A nanobody against a Flavobacterium TonB C-terminal domain-containing protein

The target, a TonB C-terminal domain-containing protein from Flavobacterium (possibly one domain of it), had the sequence: MKKIILLFITFLCIQNSFSQISIPENDIQKRTYNNEEVQVKAEFPNGERKFNEFVLENFKNKFHKDFPNAVLVGFIVDIDGSVNDIEIISGASNATAKKIKKIIKTSPKWLPGEHEGYRVKTKVITTLKLHL

The starting binder, a nanobody, had the sequence: QVQLVESGGRLVQTGGSLRLSCAASGDISSIDLMGWFRQAPGKEREFVAAIMSKGGSTYYADSVAGRFTISRDNAKNTVALQMNSLKPEDTAIYYCAALEFEEGSPFQFYWGQGTQVTVSS

In silico complex, binder last:
């Protein structure tokens, strides 16, 4: 009887200690991290060059004359790889920026960021290099 | 609350060099990007250069790439813009900017008061 009670008390202490070391999955996944600070970066399938090509290939007018060379963009990559909260920070006229934003909305799913063993939302700020 | 104070703007000759500085104070731990914008008379404010608060990645407008260098001193929370090979087209008020990006809101900008750069022919 006393030995069983002692084992039960010891088991409860181990469970409480184990529970303290765990971070709730929803708390980690509710935070948005900078892509530069996560352990596994969010990235476009097959990398940044393919992202630039995706954006460039989706322009109807591919002439160089009024085409931006470099555009600073920011967006959120969600845990499912979807791209949200797209903003054109600089480098494009208002009309071109609206077009780029619409194109990025059609992005295939990104590989999501990973931090502390979880997929996390990440802020991506990057330069689109759109020169031919 | 973030406060930005620019310094270093002055008159220089074409081909000259100039260094701008920006000191950041307040709650700066949430700042994702610091950098410089400029506004010439009669024109809209345009991007010049930026540096990430973490990782140190840098970004430049095409018009200044190769001539300007942005850098950051983490210990002093300052960002500097080294401007070389200056042209009359670089004449503008230069504004330090800090950018905070939170989910559900696009970007929150904080602005300095600006420092005048004049490049004479």
């Amino acid at each position: 009887m006393k030995k069983i009670i002692l084992l039960f008390i010891t088991f409860l202490c181990i469970q409480n200690s184990f529970s303290q070391i765990s971070i709730p999955e929803n708390d980690i996944q509710k935070r948005t991290y900078n892509n530069e600070e996560v352990q596994v970066k969010a990235e476009f399938p097959n990398g940044e060059r393919k992202f630039n090509e995706f954006v460039l290939e989706n322009f109807k007018n591919k002439f160089h004359k009024d085409f931006p060379n470099a555009v600073l963009v920011g967006f959120i990559v969600d845990i499912d790889g979807s791209v949200n909260d797209i903003e054109i920070i600089s480098g494009a006229s208002n009309a071109t920026a609206k077009k780029i934003k619409k194109i990025i909305k059609t992005s295939p799913k990104w590989l999501p960021g990973e931090h502390e063993g979880y997929r996390v939302k990440t802020k991506v700020i990057t330069t689109l290099k759109l020169h031919l | 609350q973030v406060q930005l104070v620019e310094s270093g703007g002055r008159l220089v000759q074409t081909g000259g060099s100039l260094r701008l500085s920006c000191a950041a104070s307040g709650d700066i731990s949430s700042i994702d990007l610091m950098g410089w914008f400029r506004q010439a008379p009669g024109k809209e404010r345009e991007f010049v250069a930026a540096i990430m608060s973490k990782g140190g990645s840098t970004y430049y407008a095409d018009s200044v790439a190769g001539r300007f260098t942005i850098s950051r001193d983490n210990a002093k929370n300052t960002v500097a813009l080294q401007m070389n090979s200056l042209k009359p087209e670089d004449t503008a008020i230069y504004y330090c900017a800090a950018l905070e990006f939170e989910e559900g809101s696009p970007f929150q900008f904080y602005w300095g008061q600006g420092t005048q750069v004049t490049v004479s022919s």

The site was a stretch of β-strands bordered by loops and a helical segment. It combined nonpolar residues (L72, G74, I76, I89, I125) with acidic ones (E36, E37, D85, E87) and the lysines K121 and K123. Numbering here is sequential along each chain and follows no antibody scheme. All structures and effects on binding came from a predictive model's assessment of the interface, and none was measured.

The nanobody's D32, in CDR1, formed a salt bridge with the target's K123. CDR2 reached the target's E36, E37, L72 and I125, while CDR3 laid F101, F107 and F109 against the strands and paired E103 with the target's K121. Each variant was compared with the reference, the best design up to that point, which at first was the starting nanobody.

F101E, in CDR3, ranked far worse. The phenylalanine had rested against the target's I76 and K123, with a backbone hydrogen bond to the latter. With glutamate, the model could not place the nanobody reliably. A carboxylate is costly to strip of water, and it probably could not replace a ring in this partly nonpolar spot, even beside a lysine.

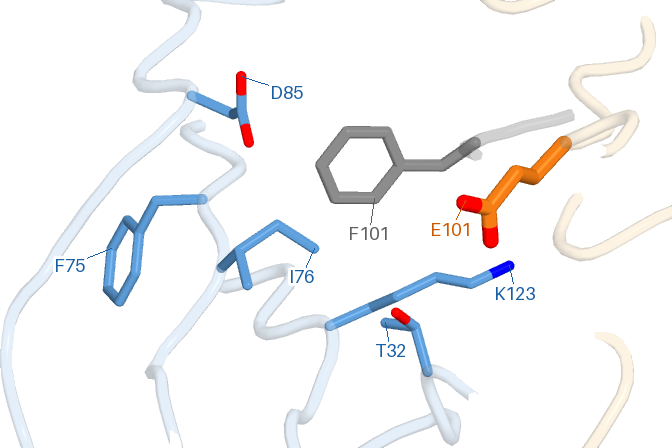
F101E, laid onto the earlier pose near target residues I76 and K123, with the old side chain gray, the new one orange and the target's residues blue. These views use one predicted model apiece and draw its polar contacts as dashes; some don't hold up in repeat predictions, and the text doesn't count them.

F107H, also in CDR3, left the ranking about where it was. The phenylalanine had covered the target's G74, E87 and I89. Histidine kept only E87 but hydrogen-bonded to it, while the binder's F101 spread onto G74 and E87 and its E103 reached I76. These gains may have balanced the lost packing. The reference was unchanged.

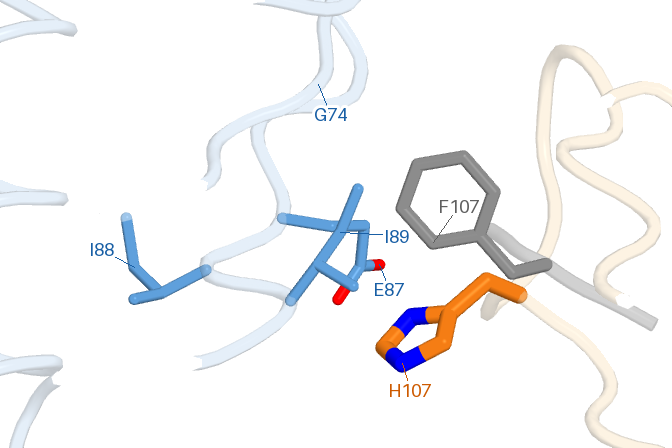
F107H beside target residues G74, E87 and I89.

With D32Y, the design ranked far worse. The CDR1 aspartate had lain against the target's K123 and paired with its charge, and the tyrosine variant yielded no dependable complex. The loss of the salt bridge, the added bulk, or both may have been responsible.

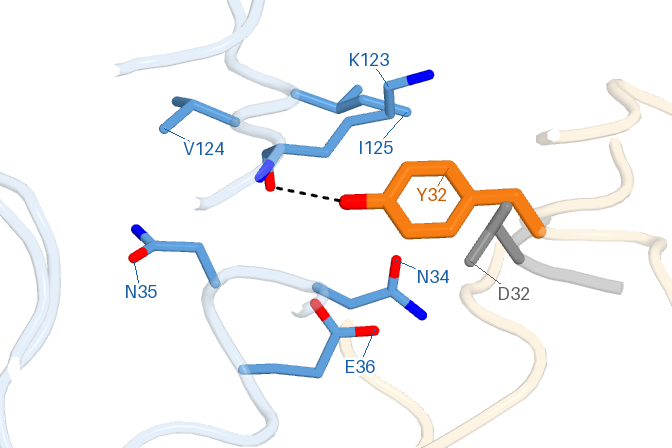
D32Y near target residues N34, E36 and K123.

S57N, in CDR2, made no appreciable difference. Serine had hydrogen-bonded to the target's E36, whereas asparagine only grazed it. The binder's M52 also left E36, and its F101 gained contact with D85. The serine's bond thus appeared dispensable, though the reference kept it.

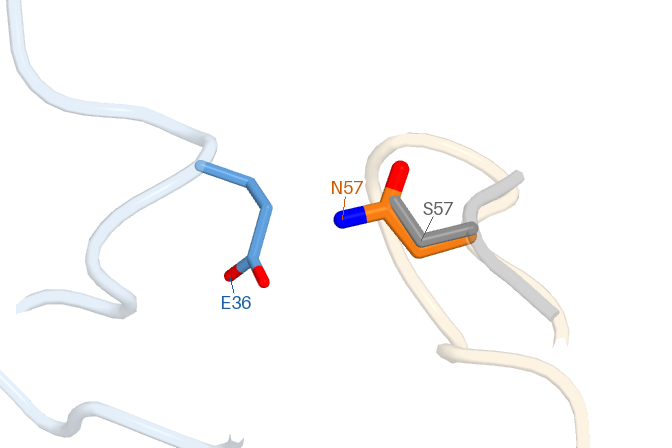
S57N next to the target's E36.

The F107R variant ranked worse. Arginine might have paired with the target's E87, but no trustworthy arrangement emerged to replace the ring's contacts with G74, E87 and I89. Neutral histidine had been tolerated here, so a long, charged side chain seemed a poor match for the available space.

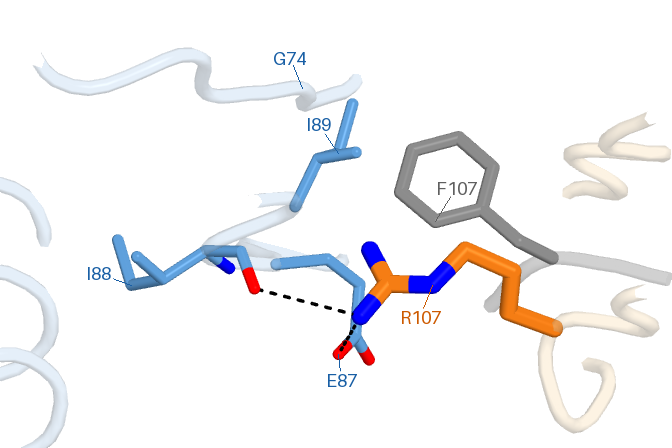
F107R with target residues G74, E87 and I89.

E103L likewise ranked worse. This CDR3 glutamate had formed a salt bridge with the target's K121 and a hydrogen bond with T32. Leucine could supply neither, which plausibly explains why the binder's position became uncertain.

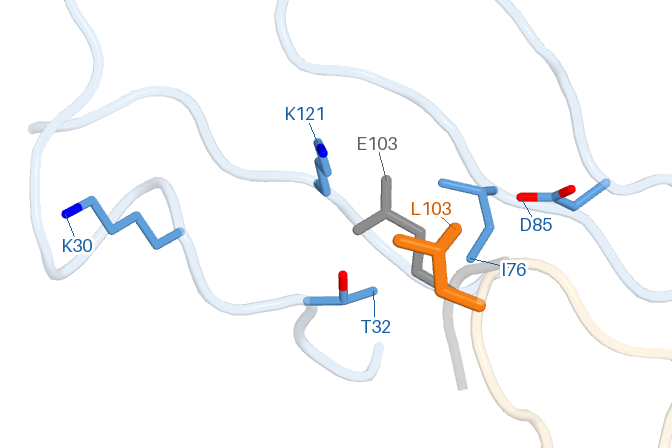
E103L near target residues T32 and K121.

L33F, in CDR1, ranked level with the reference. Leucine had scarcely reached the target's L72, while the ring settled against I89, and the binder's framework residue F47 gained a backbone hydrogen bond to S90. The added contacts brought no clear benefit, and the mutation was not kept.

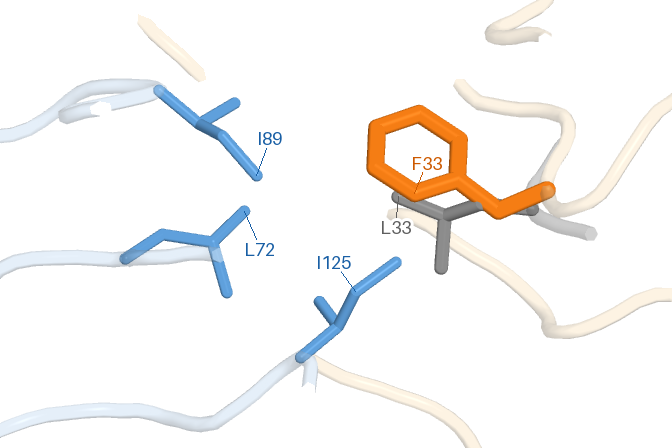
L33F among target residues L72, I89 and I125.

F107L ranked far better and became the reference. Leucine held on to the target's E87 and I89 but gave up G74. The binder's F101 now lay against G74 and E87, and its E102 formed a salt bridge with K123. A smaller nonpolar residue may have let CDR3 seat more closely. Histidine had allowed a similar shift of F101 without improvement, so retaining nonpolar contact with I89 may also have mattered at this stage.

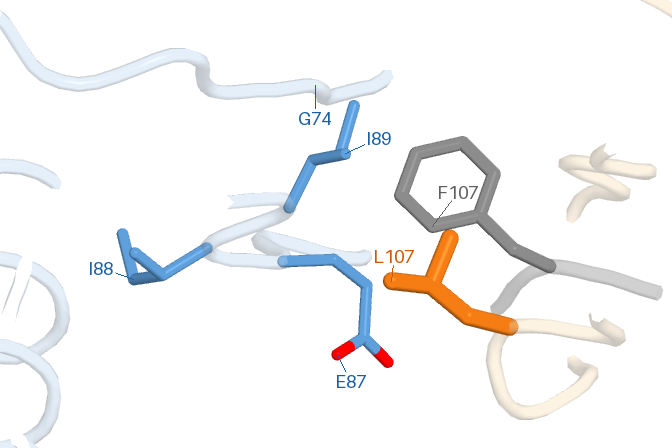
F107L against target residues G74, E87 and I89.

On this new background, L99F ranked worse. Both side chains at this CDR3 position touched the target's I89, but with the ring present, the binder's F101 lost I125 and met D85. The extra bulk apparently nudged the loop without finding a new partner of its own.

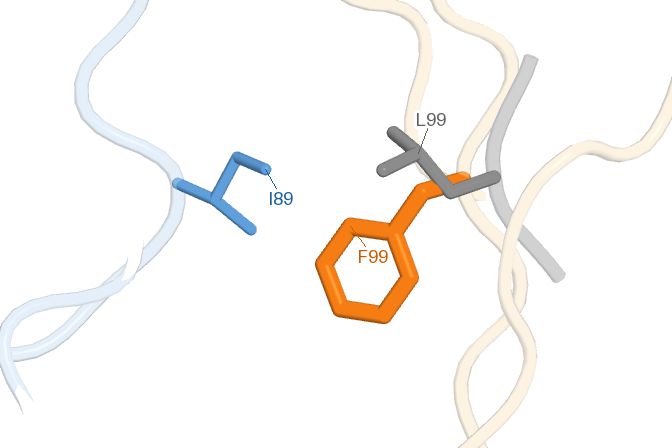
L99F beside the target's I89.

The double mutation L99F+L107V ranked far worse. F99 again lay on the target's I89, while valine at 107 retained E87 and lost I89. Since L99F alone had cost less, valine probably added to the penalty, perhaps because it is shorter than leucine and branches closer to the backbone.

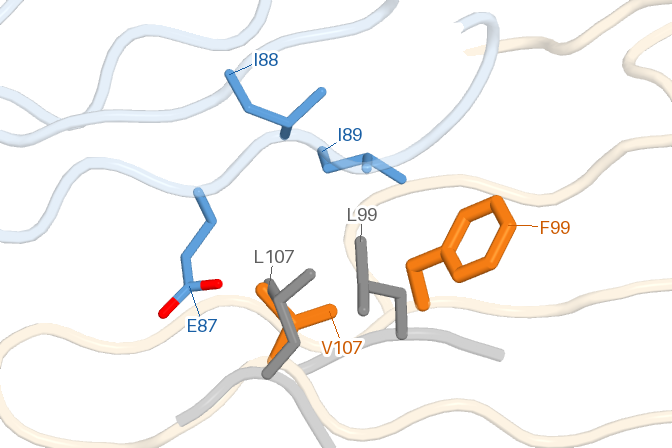
L99F+L107V with target residues E87 and I89.

F101I ranked below the reference. The ring had by then spanned the target's G74, F75, I76, E87, K123 and I125. Isoleucine preserved the backbone hydrogen bond to K123 but packed only against I125. The binder also lost the salt bridge from E102 to K123 and the hydrogen bond from E103 to T32. Hydrophobicity alone was evidently insufficient, and the β-branched shape may have been unable to cover the patch.

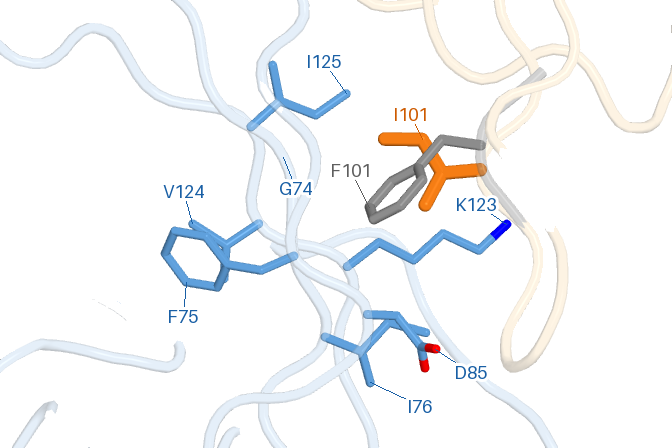
F101I amid target residues G74, F75, I76, K123 and I125.

For Y59E, in CDR2, the ranking was worse. Tyrosine had leaned on the target's L72 and hydrogen-bonded to the backbone of I125. Glutamate did neither and ended up near the target's E48, a like charge. Lost nonpolar contact and repulsion were both plausible causes.

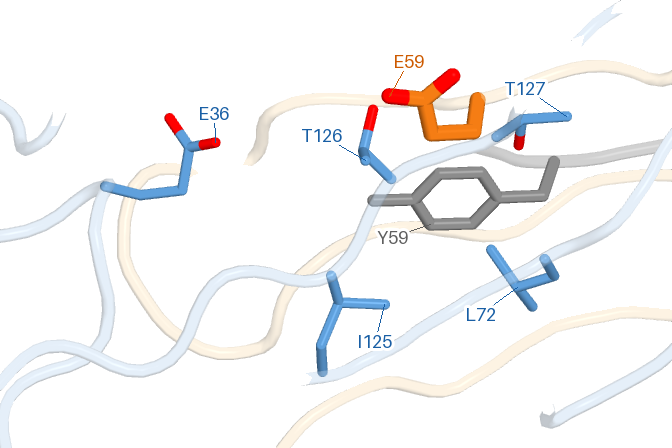
Y59E near target residues L72, I125 and T126.

Y59F+F101L ranked better, and both mutations were carried forward. F59 lacked the hydroxyl that had bonded to the target's backbone, but it packed against L72, I125 and T126. L101 kept G74, F75, E87 and K123, including the backbone hydrogen bond, while letting go of I76 and I125. Leucine thus preserved much more of the ring's footprint than isoleucine had. The E102 salt bridge and the E103 bond to T32 disappeared here too, which suggested that neither was essential. Neither mutation was tested alone, so the gain could not be assigned to one of them.

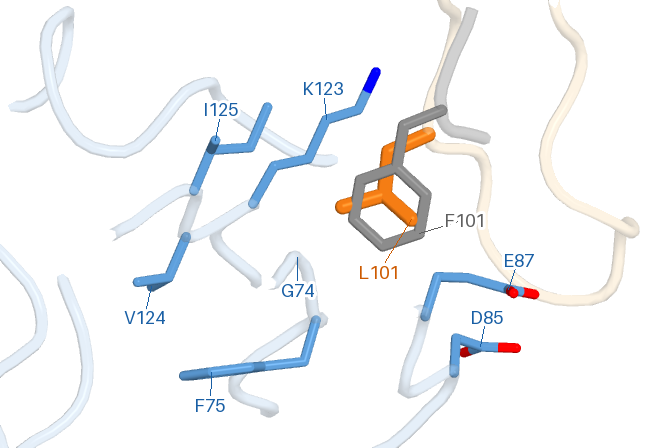
F101L, from the Y59F+F101L variant, with target residues G74, F75, E87 and K123.

E102R, in CDR3, ranked better still and entered the reference. Both glutamate and arginine merely skirted the target's I76 and D85, so direct contacts did not explain the gain. Elsewhere, the binder's L101 reached I76 and its E103 no longer lay close to the like-charged D85, although L33 lost I125 and L107 lost I89. Making the loop less negative may have eased its approach to this acidic edge.

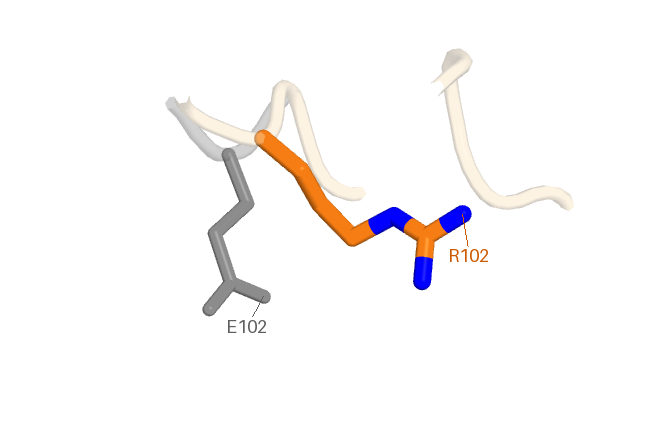
E102R, with no target residue close enough to be drawn.

D32E+L107R ranked far worse. In the reference, the binder's D32 paired with the target's K123, and L107 lay against E87 with a backbone hydrogen bond to it. The variant had no reliably modelled binding arrangement. Arginine at 107 had already fared badly on an earlier background, so the result did not show whether the longer acid at 32 was harmful in itself.

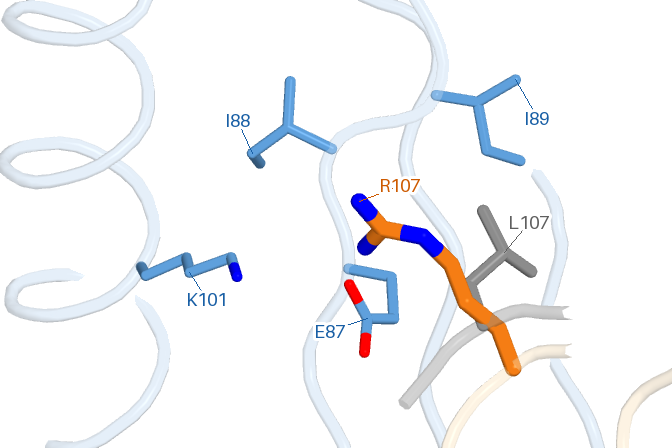
L107R, from the D32E+L107R variant, laid onto the earlier pose near target residues E87 and I89.

S105I, in CDR3, ranked about the same and was not retained. Serine and isoleucine alike only brushed the target's D85 and E87, so the added nonpolar surface seemed to have little to rest on.

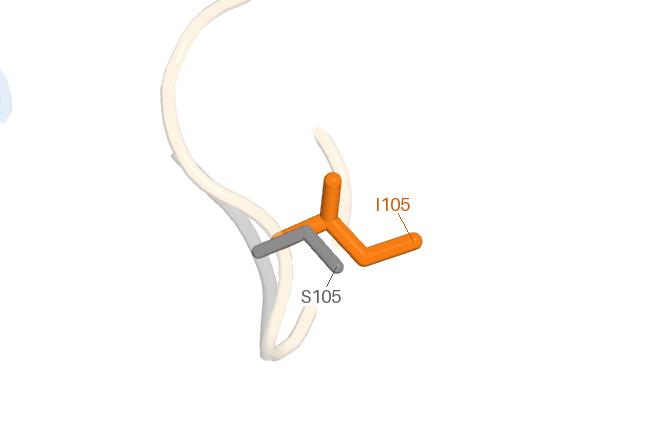
S105I, with no target residue near enough to be shown.

The best design overall was Y59F+F101L+E102R+F107L. It ranked far better than the starting nanobody, and its interface was predicted with confidence.

Its sequence was: QVQLVESGGRLVQTGGSLRLSCAASGDISSIDLMGWFRQAPGKEREFVAAIMSKGGSTFYADSVAGRFTISRDNAKNTVALQMNSLKPEDTAIYYCAALELREGSPLQFYWGQGTQVTVSS

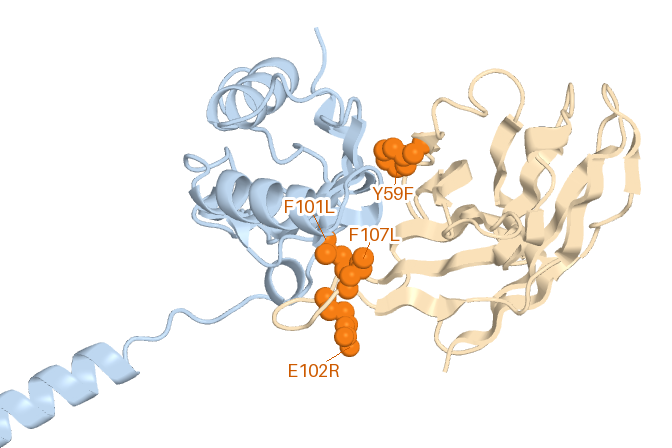
The whole final complex, with the target pale blue, the binder pale orange and the side chains that differ from the start as orange spheres.

The predictions favored a binder that covered the target's strands with well-fitting nonpolar side chains and met its lysines with acids. The binder's 101 carried the central patch around G74, F75, I76 and K123, where leucine or phenylalanine served. Leucine was preferred at 107, beside E87, and at 99, against I89, while an aromatic ring at 59 covered L72. The binder's D32 and E103 supplied the charge pairs with K123 and K121, and arginine was favored over glutamate at 102. Positions 33, 57 and 105 tolerated the substitutions tried.

The predictions argued against acids at 59 and 101, arginine at 107, a ring at 99, β-branching at 101 and probably 107, and uncharged replacements for D32 or E103. Across the nonpolar surface, the shape of a side chain appeared to matter more than added bulk.